Q: What is the target, and where does the binder sit?

A: It is a YopX domain-containing protein, possibly just one domain. The binder, a 66-residue minibinder, covers a site of helices and loops that mixes hydrophobic and acidic side chains. All structures and binding outcomes here are computed predictions, not measurements.

Q: Here is the target sequence: MQAGKYYVGDLCYVLNDRWDEVCDLIIVDHKCLDGEFELKDGTRFAIYGTKWGDGVYRDQHGNGYPVDSGSIGCVLVEDITEGELDDGLGNIFDFKESFTTDSDDGIIQIGDVEIDTRGESDDEEDYDEYFDEEE

And the starting binder: PKYPRSLFGRAKEIAREGIKEGLTVDEIIEEFRRYARESGIIDSEKVLLLFILRARQVVEEMLAQQ

How are designs compared?

A: Each is judged against the parent, the best design so far. Mutated residues are the binder's, and the residues they touch are the target's.

Q: The first design changes arginine 5 to serine, arginine 16 to glutamate and aspartate 26 to glutamate. Arg5 rests on Tyr127 and Phe131, Arg16 pairs with Glu120, and Asp26 has no steady contact. Is the predicted effect on affinity positive, negative or null?

A: Negative, and the parent stays. No reliable pose emerges. Removing two positive charges beside an acidic surface may be responsible.

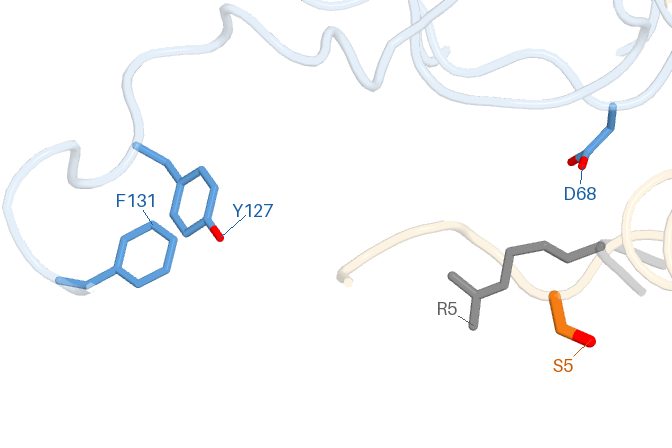
Arginine 5 to serine near Asp68, Tyr127 and Phe131, with the old side chain gray, the new orange and target residues blue. These views use one predicted model apiece and draw its polar contacts as dashes; the text follows the consensus of the predictions, so the two can differ.

Q: Tyrosine 35, in the second helix, makes no steady contact. Is changing it to tryptophan a predicted upgrade?

A: Yes, and it becomes the parent. Trp35 also stays off the target, and the binder's Arg16 loses its salt bridge, so contacts don't explain the gain. The larger ring might support the binder's fold.

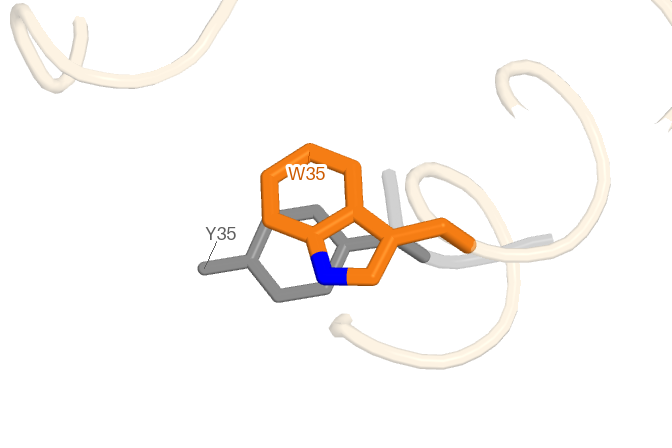
Tyrosine 35 to tryptophan, with no target residue close enough to draw.

Q: Take tyrosine 3 to phenylalanine, phenylalanine 8 to leucine and glutamate 61 to asparagine. Tyr3 touches Cys12 and Asp68; Phe8 touches Gly53, Asp54, Ser69 and Gly70; Glu61 touches Trp52 and pairs with Lys51. Do you estimate that binding improves, suffers or holds?

A: It likely holds, so the parent stays. Phe3 keeps only Cys12. Leu8 covers less, but the binder's backbone at 7 and 8 now hydrogen-bonds to Asp54. Asn61 trades the salt bridge for a bond to Lys51's backbone. Gains and losses may cancel.

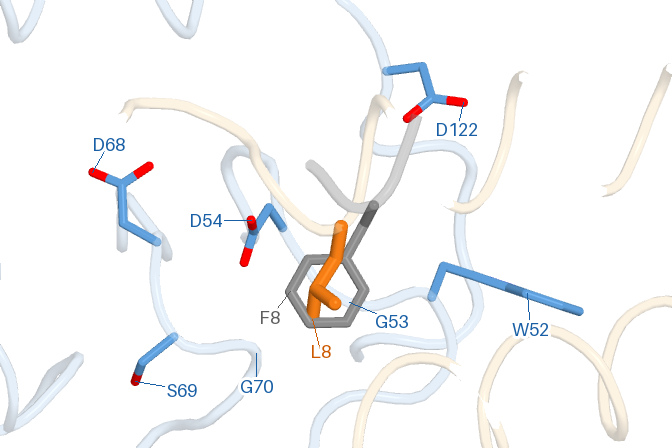
Phenylalanine 8 to leucine beside Gly53, Asp54, Ser69 and Gly70.

Q: Pro4 grazes Asp54, and Leu49 lies against Ile27. What is the predicted effect of proline 4 to arginine with leucine 49 to phenylalanine?

A: Negative, so both are dropped. Arg4 reaches Phe131 and Phe49 adds His30, yet extra contact doesn't help. Losing proline may loosen the binder's opening loop.

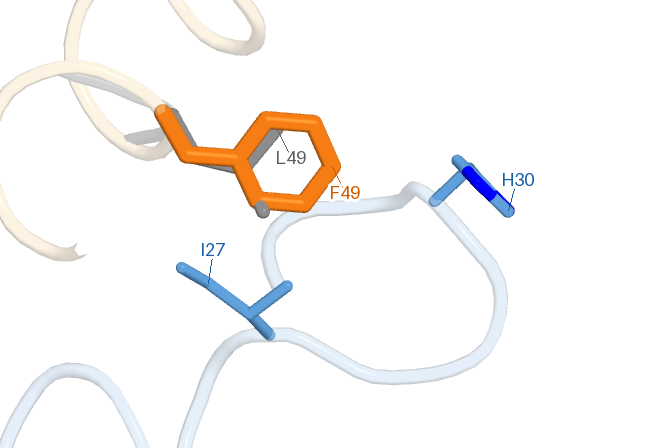
Leucine 49 to phenylalanine beside Ile27 and His30.

Q: Tyrosine 3 to phenylalanine and phenylalanine 8 to leucine return, now with serine 6 to asparagine. Ser6 has no steady contact. Is this a predicted upgrade?

A: Yes, and all three carry forward. The backbone bonds to Asp54 reappear, while Asn6 lies against Tyr127 and bonds to Asp68 through its backbone. That bond also forms with serine in the earlier trio, so the Tyr127 contact may be the difference, though this design also retains Glu61.

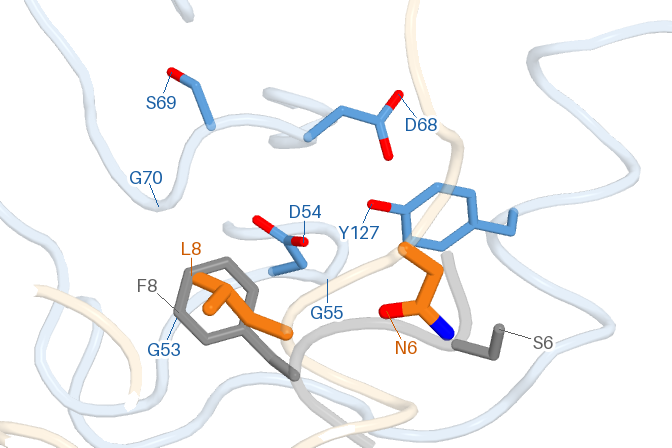
Phenylalanine 8 to leucine and serine 6 to asparagine, near Asp54, Asp68 and Tyr127.

Q: Leu8 sits on Gly53 and Asp54, and Val58 on Trp52. How do you estimate binding responds to leucine 8 to methionine with valine 58 to leucine?

A: It likely suffers badly, and the parent stays. Both keep their partners, but the binder's Met62 leaves Trp52. A longer side chain at 58 may crowd that ring.

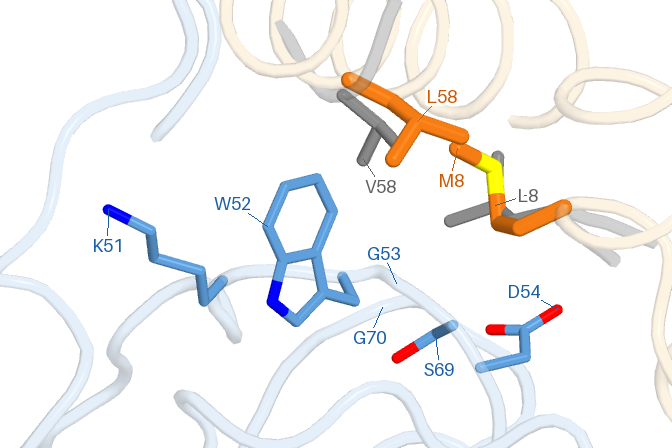
Leucine 8 to methionine and valine 58 to leucine, near Trp52, Gly53 and Asp54.

Q: Next come arginine 10 to aspartate, lysine 12 to arginine and glutamate 13 to arginine. Only Lys12 has steady contacts, bonding to the Trp52 and Asp54 backbones and pairing with Glu120 and Asp122. What is the predicted effect?

A: Positive, giving a new parent. Arg12 keeps the backbone bonds and pairs with Asp123 instead. Arginine's multiple hydrogen-bond donors plausibly suit this acidic patch, though Asp10 and Arg13 could contribute without touching it.

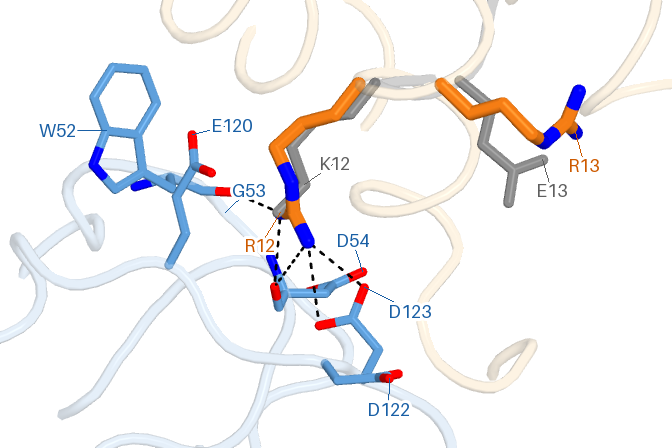
Lysine 12 to arginine and glutamate 13 to arginine, near Trp52, Asp54, Asp122 and Asp123.

Q: Arg54 lies on Cys32 and Gly70 and bonds to Ser69's backbone; Glu61 and Met62 flank Trp52. Is arginine 54 to serine, with glutamate 61 to methionine and methionine 62 to leucine, a predicted upgrade?

A: No, a downgrade, and it is discarded. Met61 and Leu62 still touch Trp52, though the Lys51 salt bridge goes. Ser54 only brushes Cys32 and is probably too short to fill arginine's place.

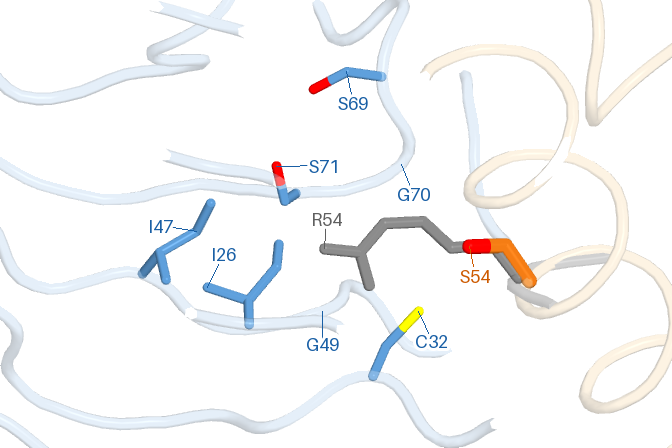
Arginine 54 to serine among Cys32, Ser69 and Gly70.

Q: Estimate binding for proline 4 to arginine, arginine 54 to asparagine and glutamine 65 to isoleucine. Pro4 now skims Asp68, Arg54 sits as before, and Gln65 touches Trp52.

A: It likely suffers badly, with no dependable pose, so the parent stays. Replacing Pro4 and shortening Arg54 each featured in an earlier setback, making both suspects.

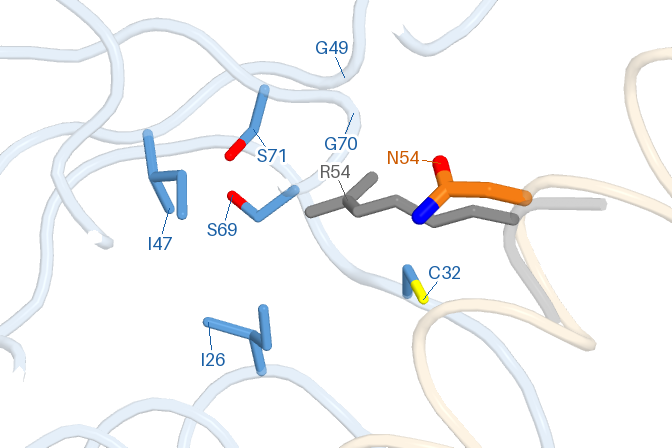
Arginine 54 to asparagine, laid onto the parent's pose near Cys32, Ser69 and Gly70.

Q: Glu30 has no steady contact, and Glu61 pairs with Lys51. What is the predicted effect of glutamate 30 to aspartate with glutamate 61 to asparagine?

A: Null, and neither is kept. Asp30 stays off the target, while Asn61 again touches Trp52 and bonds to Lys51's backbone. The salt bridge appears replaceable.

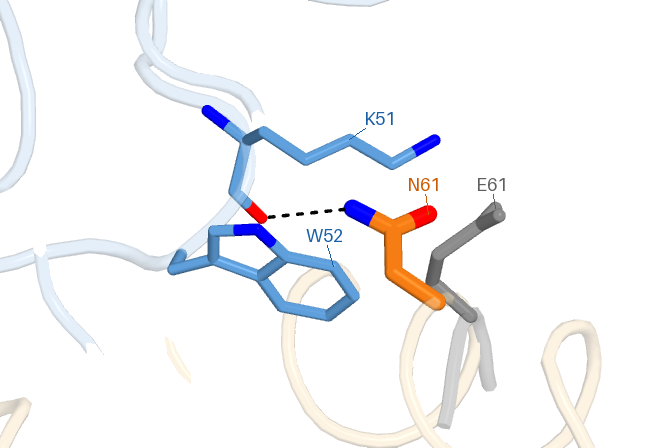
Glutamate 61 to asparagine beside Lys51 and Trp52.

Q: Consider lysine 2 to leucine, arginine 12 to tyrosine and leucine 53 to phenylalanine. Lys2 touches Asn16, Arg12 holds its backbone bonds and Asp123, and Leu53 nestles among Ile27, His30, Lys31 and Cys32. Is this a predicted upgrade?

A: No, a large downgrade, and the parent stays. Leu2 keeps Asn16. Tyr12 lies on Trp52, Glu120 and Ser121 without arginine's bonds or charge. Phe53 loses Cys32, and the binder's Leu49 leaves Ile27. Either ring could be a poor fit.

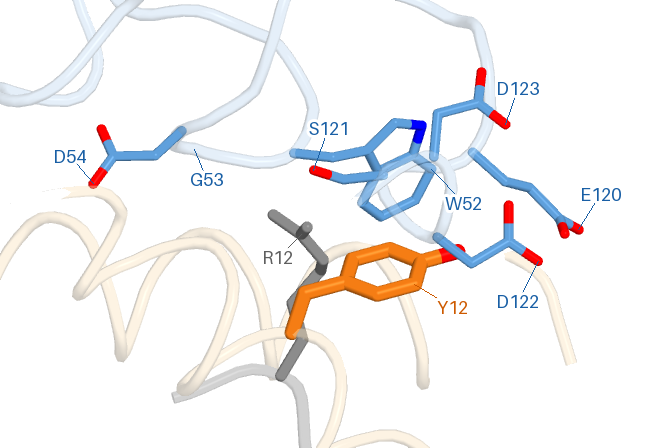
Arginine 12 to tyrosine near Trp52, Glu120, Ser121 and Asp123.

Q: Leu50 touches Trp19, Cys23 and Ile27, and Glu61 still sits by Lys51 and Trp52. Estimate binding for leucine 50 to methionine with glutamate 61 to histidine.

A: It likely improves, and both carry forward. Met50 exchanges Ile27 for Ser69, His61 keeps both neighbors without the salt bridge, and the binder's Asn6 gains a bond to Asp122. Flexible methionine may fit this hydrophobic patch better, or histidine's ring may suit Trp52.

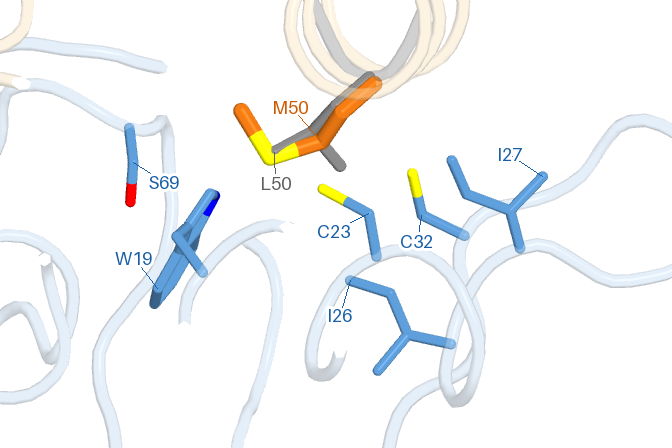
Leucine 50 to methionine among Trp19, Cys23, Ile27 and Ser69.

Q: What is the predicted effect of alanine 15 to glycine, phenylalanine 51 to histidine and glutamine 57 to glutamate? Ala15 has no steady contact, Phe51 rests on Asp68 and Ser69, and Gln57 grazes Cys32.

A: Positive, making this the parent. His51 hydrogen-bonds to Asp68's backbone, and the binder's Pro1 settles onto Asn16 and Trp19. Contacts at 15 and 57 are unchanged. A polar ring plausibly suits this polar loop, though no design tests it alone.

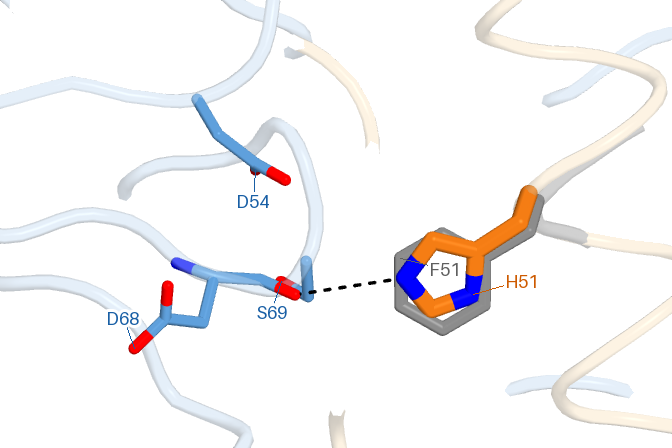
Phenylalanine 51 to histidine near Asp54, Asp68 and Ser69.

Q: Arg16 pairs with Glu120, Leu49 touches Ile27, and Leu53 lies between Ile27 and Cys32. Is arginine 16 to tyrosine, with leucine 49 to tryptophan and leucine 53 to glutamine, a predicted upgrade?

A: No, a large downgrade with no trustworthy pose, so it is dropped. Losing a salt bridge, adding bulk and making a hydrophobic contact polar could each contribute.

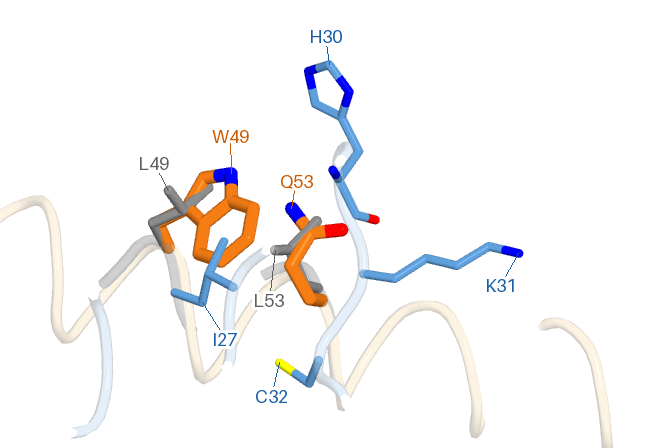
Leucine 53 to glutamine and leucine 49 to tryptophan, laid onto the parent's pose near Ile27, His30 and Cys32.

Q: Estimate binding for asparagine 6 to tyrosine, glycine 9 to threonine and histidine 61 to asparagine. Asn6 contacts Asp68, Asp122 and Tyr127, Gly9 skims Asp54 and Asp122, and His61 touches Lys51 and Trp52.

A: It likely suffers badly, and the parent stays. Tyr6 gives up Asp122 for Glu124 and Asp128, Thr9 makes only glancing contact, and the binder's Pro1 lifts away. Asn61 behaves as it does in the neutral designs, so added bulk at 6 or 9 seems the likelier cause.

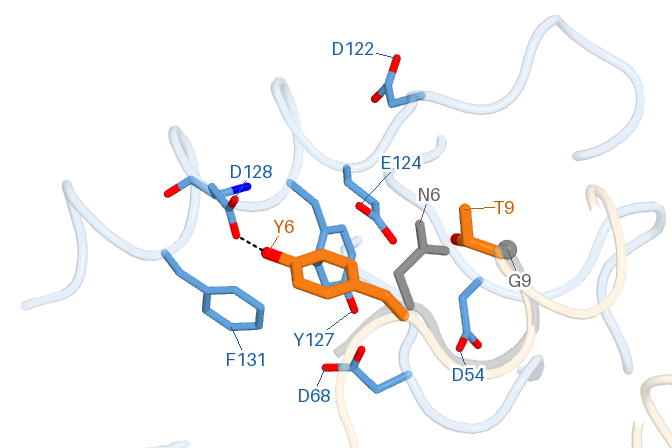
Asparagine 6 to tyrosine and glycine 9 to threonine, near Asp122, Glu124, Tyr127 and Asp128.

Q: Met62 rests on Trp52. What is the predicted effect of methionine 62 to lysine?

A: Strongly negative, so methionine stays. Lys62 keeps Trp52 and adds a salt bridge to Glu120, but the binder's Pro1 and Arg5 lose contacts. Stripping water from a charge beside the ring may cost more than the pairing returns.

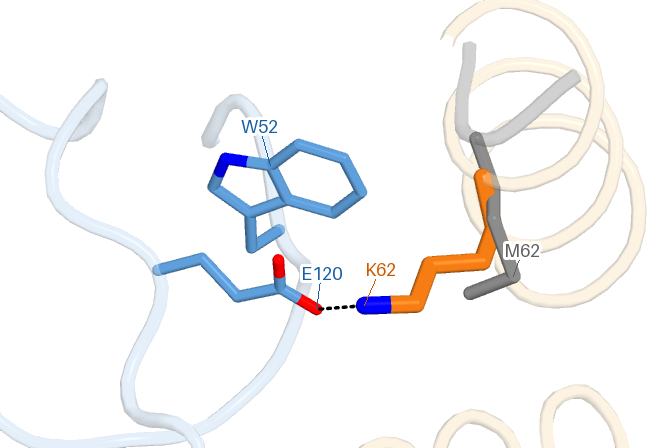
Methionine 62 to lysine beside Trp52 and Glu120.

Q: Phe3 touches Cys12, Trp19, Asp68 and Ser69, while Pro4 grazes Asp68 and Glu57 grazes Cys32. Is phenylalanine 3 to tyrosine, with proline 4 to leucine and glutamate 57 to lysine, a predicted upgrade?

A: No, a downgrade, and the parent stays. Tyr3 only brushes Cys12 and Asn16, Leu4 still skims Asp68, Lys57 has no steady contact, and the binder's Pro1 detaches. Tyrosine fits here in the starting design, so losing proline may be what unsettles the loop.

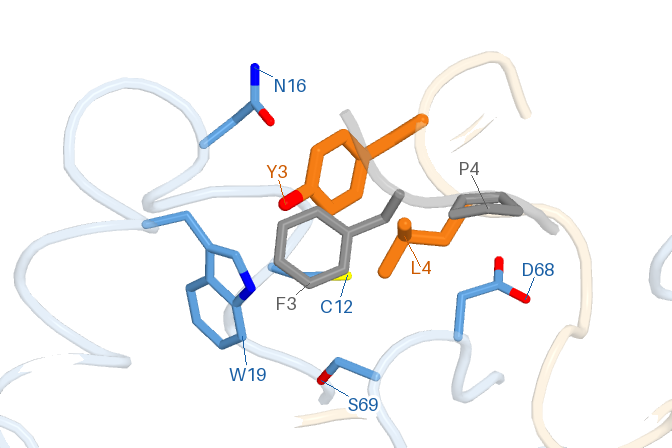
Phenylalanine 3 to tyrosine and proline 4 to leucine, with the parent laid onto the new pose near Cys12, Trp19 and Asp68.

Q: Which design is best overall?

A: The one that introduces Gly15, His51 and Glu57. It also carries Phe3, Asn6, Leu8, Asp10, Arg12, Arg13, Trp35, Met50 and His61. It is predicted to bind far better than the start, with a confidently modelled interface.

Its sequence is: PKFPRNLLGDARRIGREGIKEGLTVDEIIEEFRRWARESGIIDSEKVLLMHILRAREVVEHMLAQQ

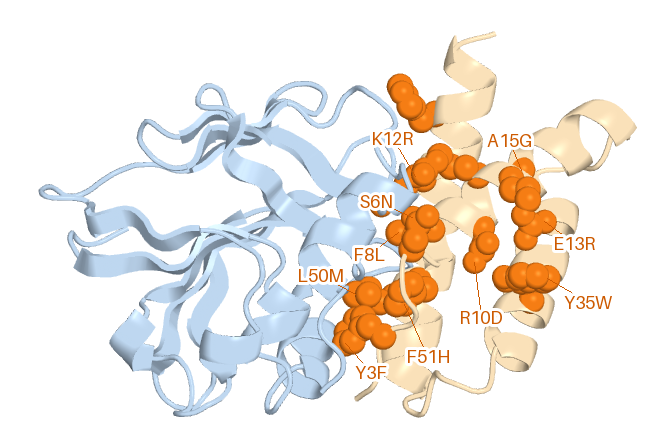
The final complex, target pale blue and binder pale orange, with side chains that differ from the start as orange spheres.

Q: What does this target want from a binder?

A: The predictions favor hydrophobic contact in three places: the binder's Phe3 and Met50 at the target's Trp19, Leu49 and Leu53 at Ile27, and Val58 and Met62 at Trp52. They favor arginines at 12 and 16 facing the target's Glu120 and nearby acids, at 5 against Tyr127 and Phe131, and at 54 reaching Ser69's backbone. Asn6 and His51 supply hydrogen bonds around the target's Asp68, while Leu8 sits close to Asp54. Away from the interface, Trp35 helps.

The clearest thing to avoid is lysine at 62. Less certainly, because these mutations come in groups, the predictions disfavor replacing Pro4, shortening Arg54, removing the charge at 12 or 16, and putting bulky rings at 6, 49 or 53.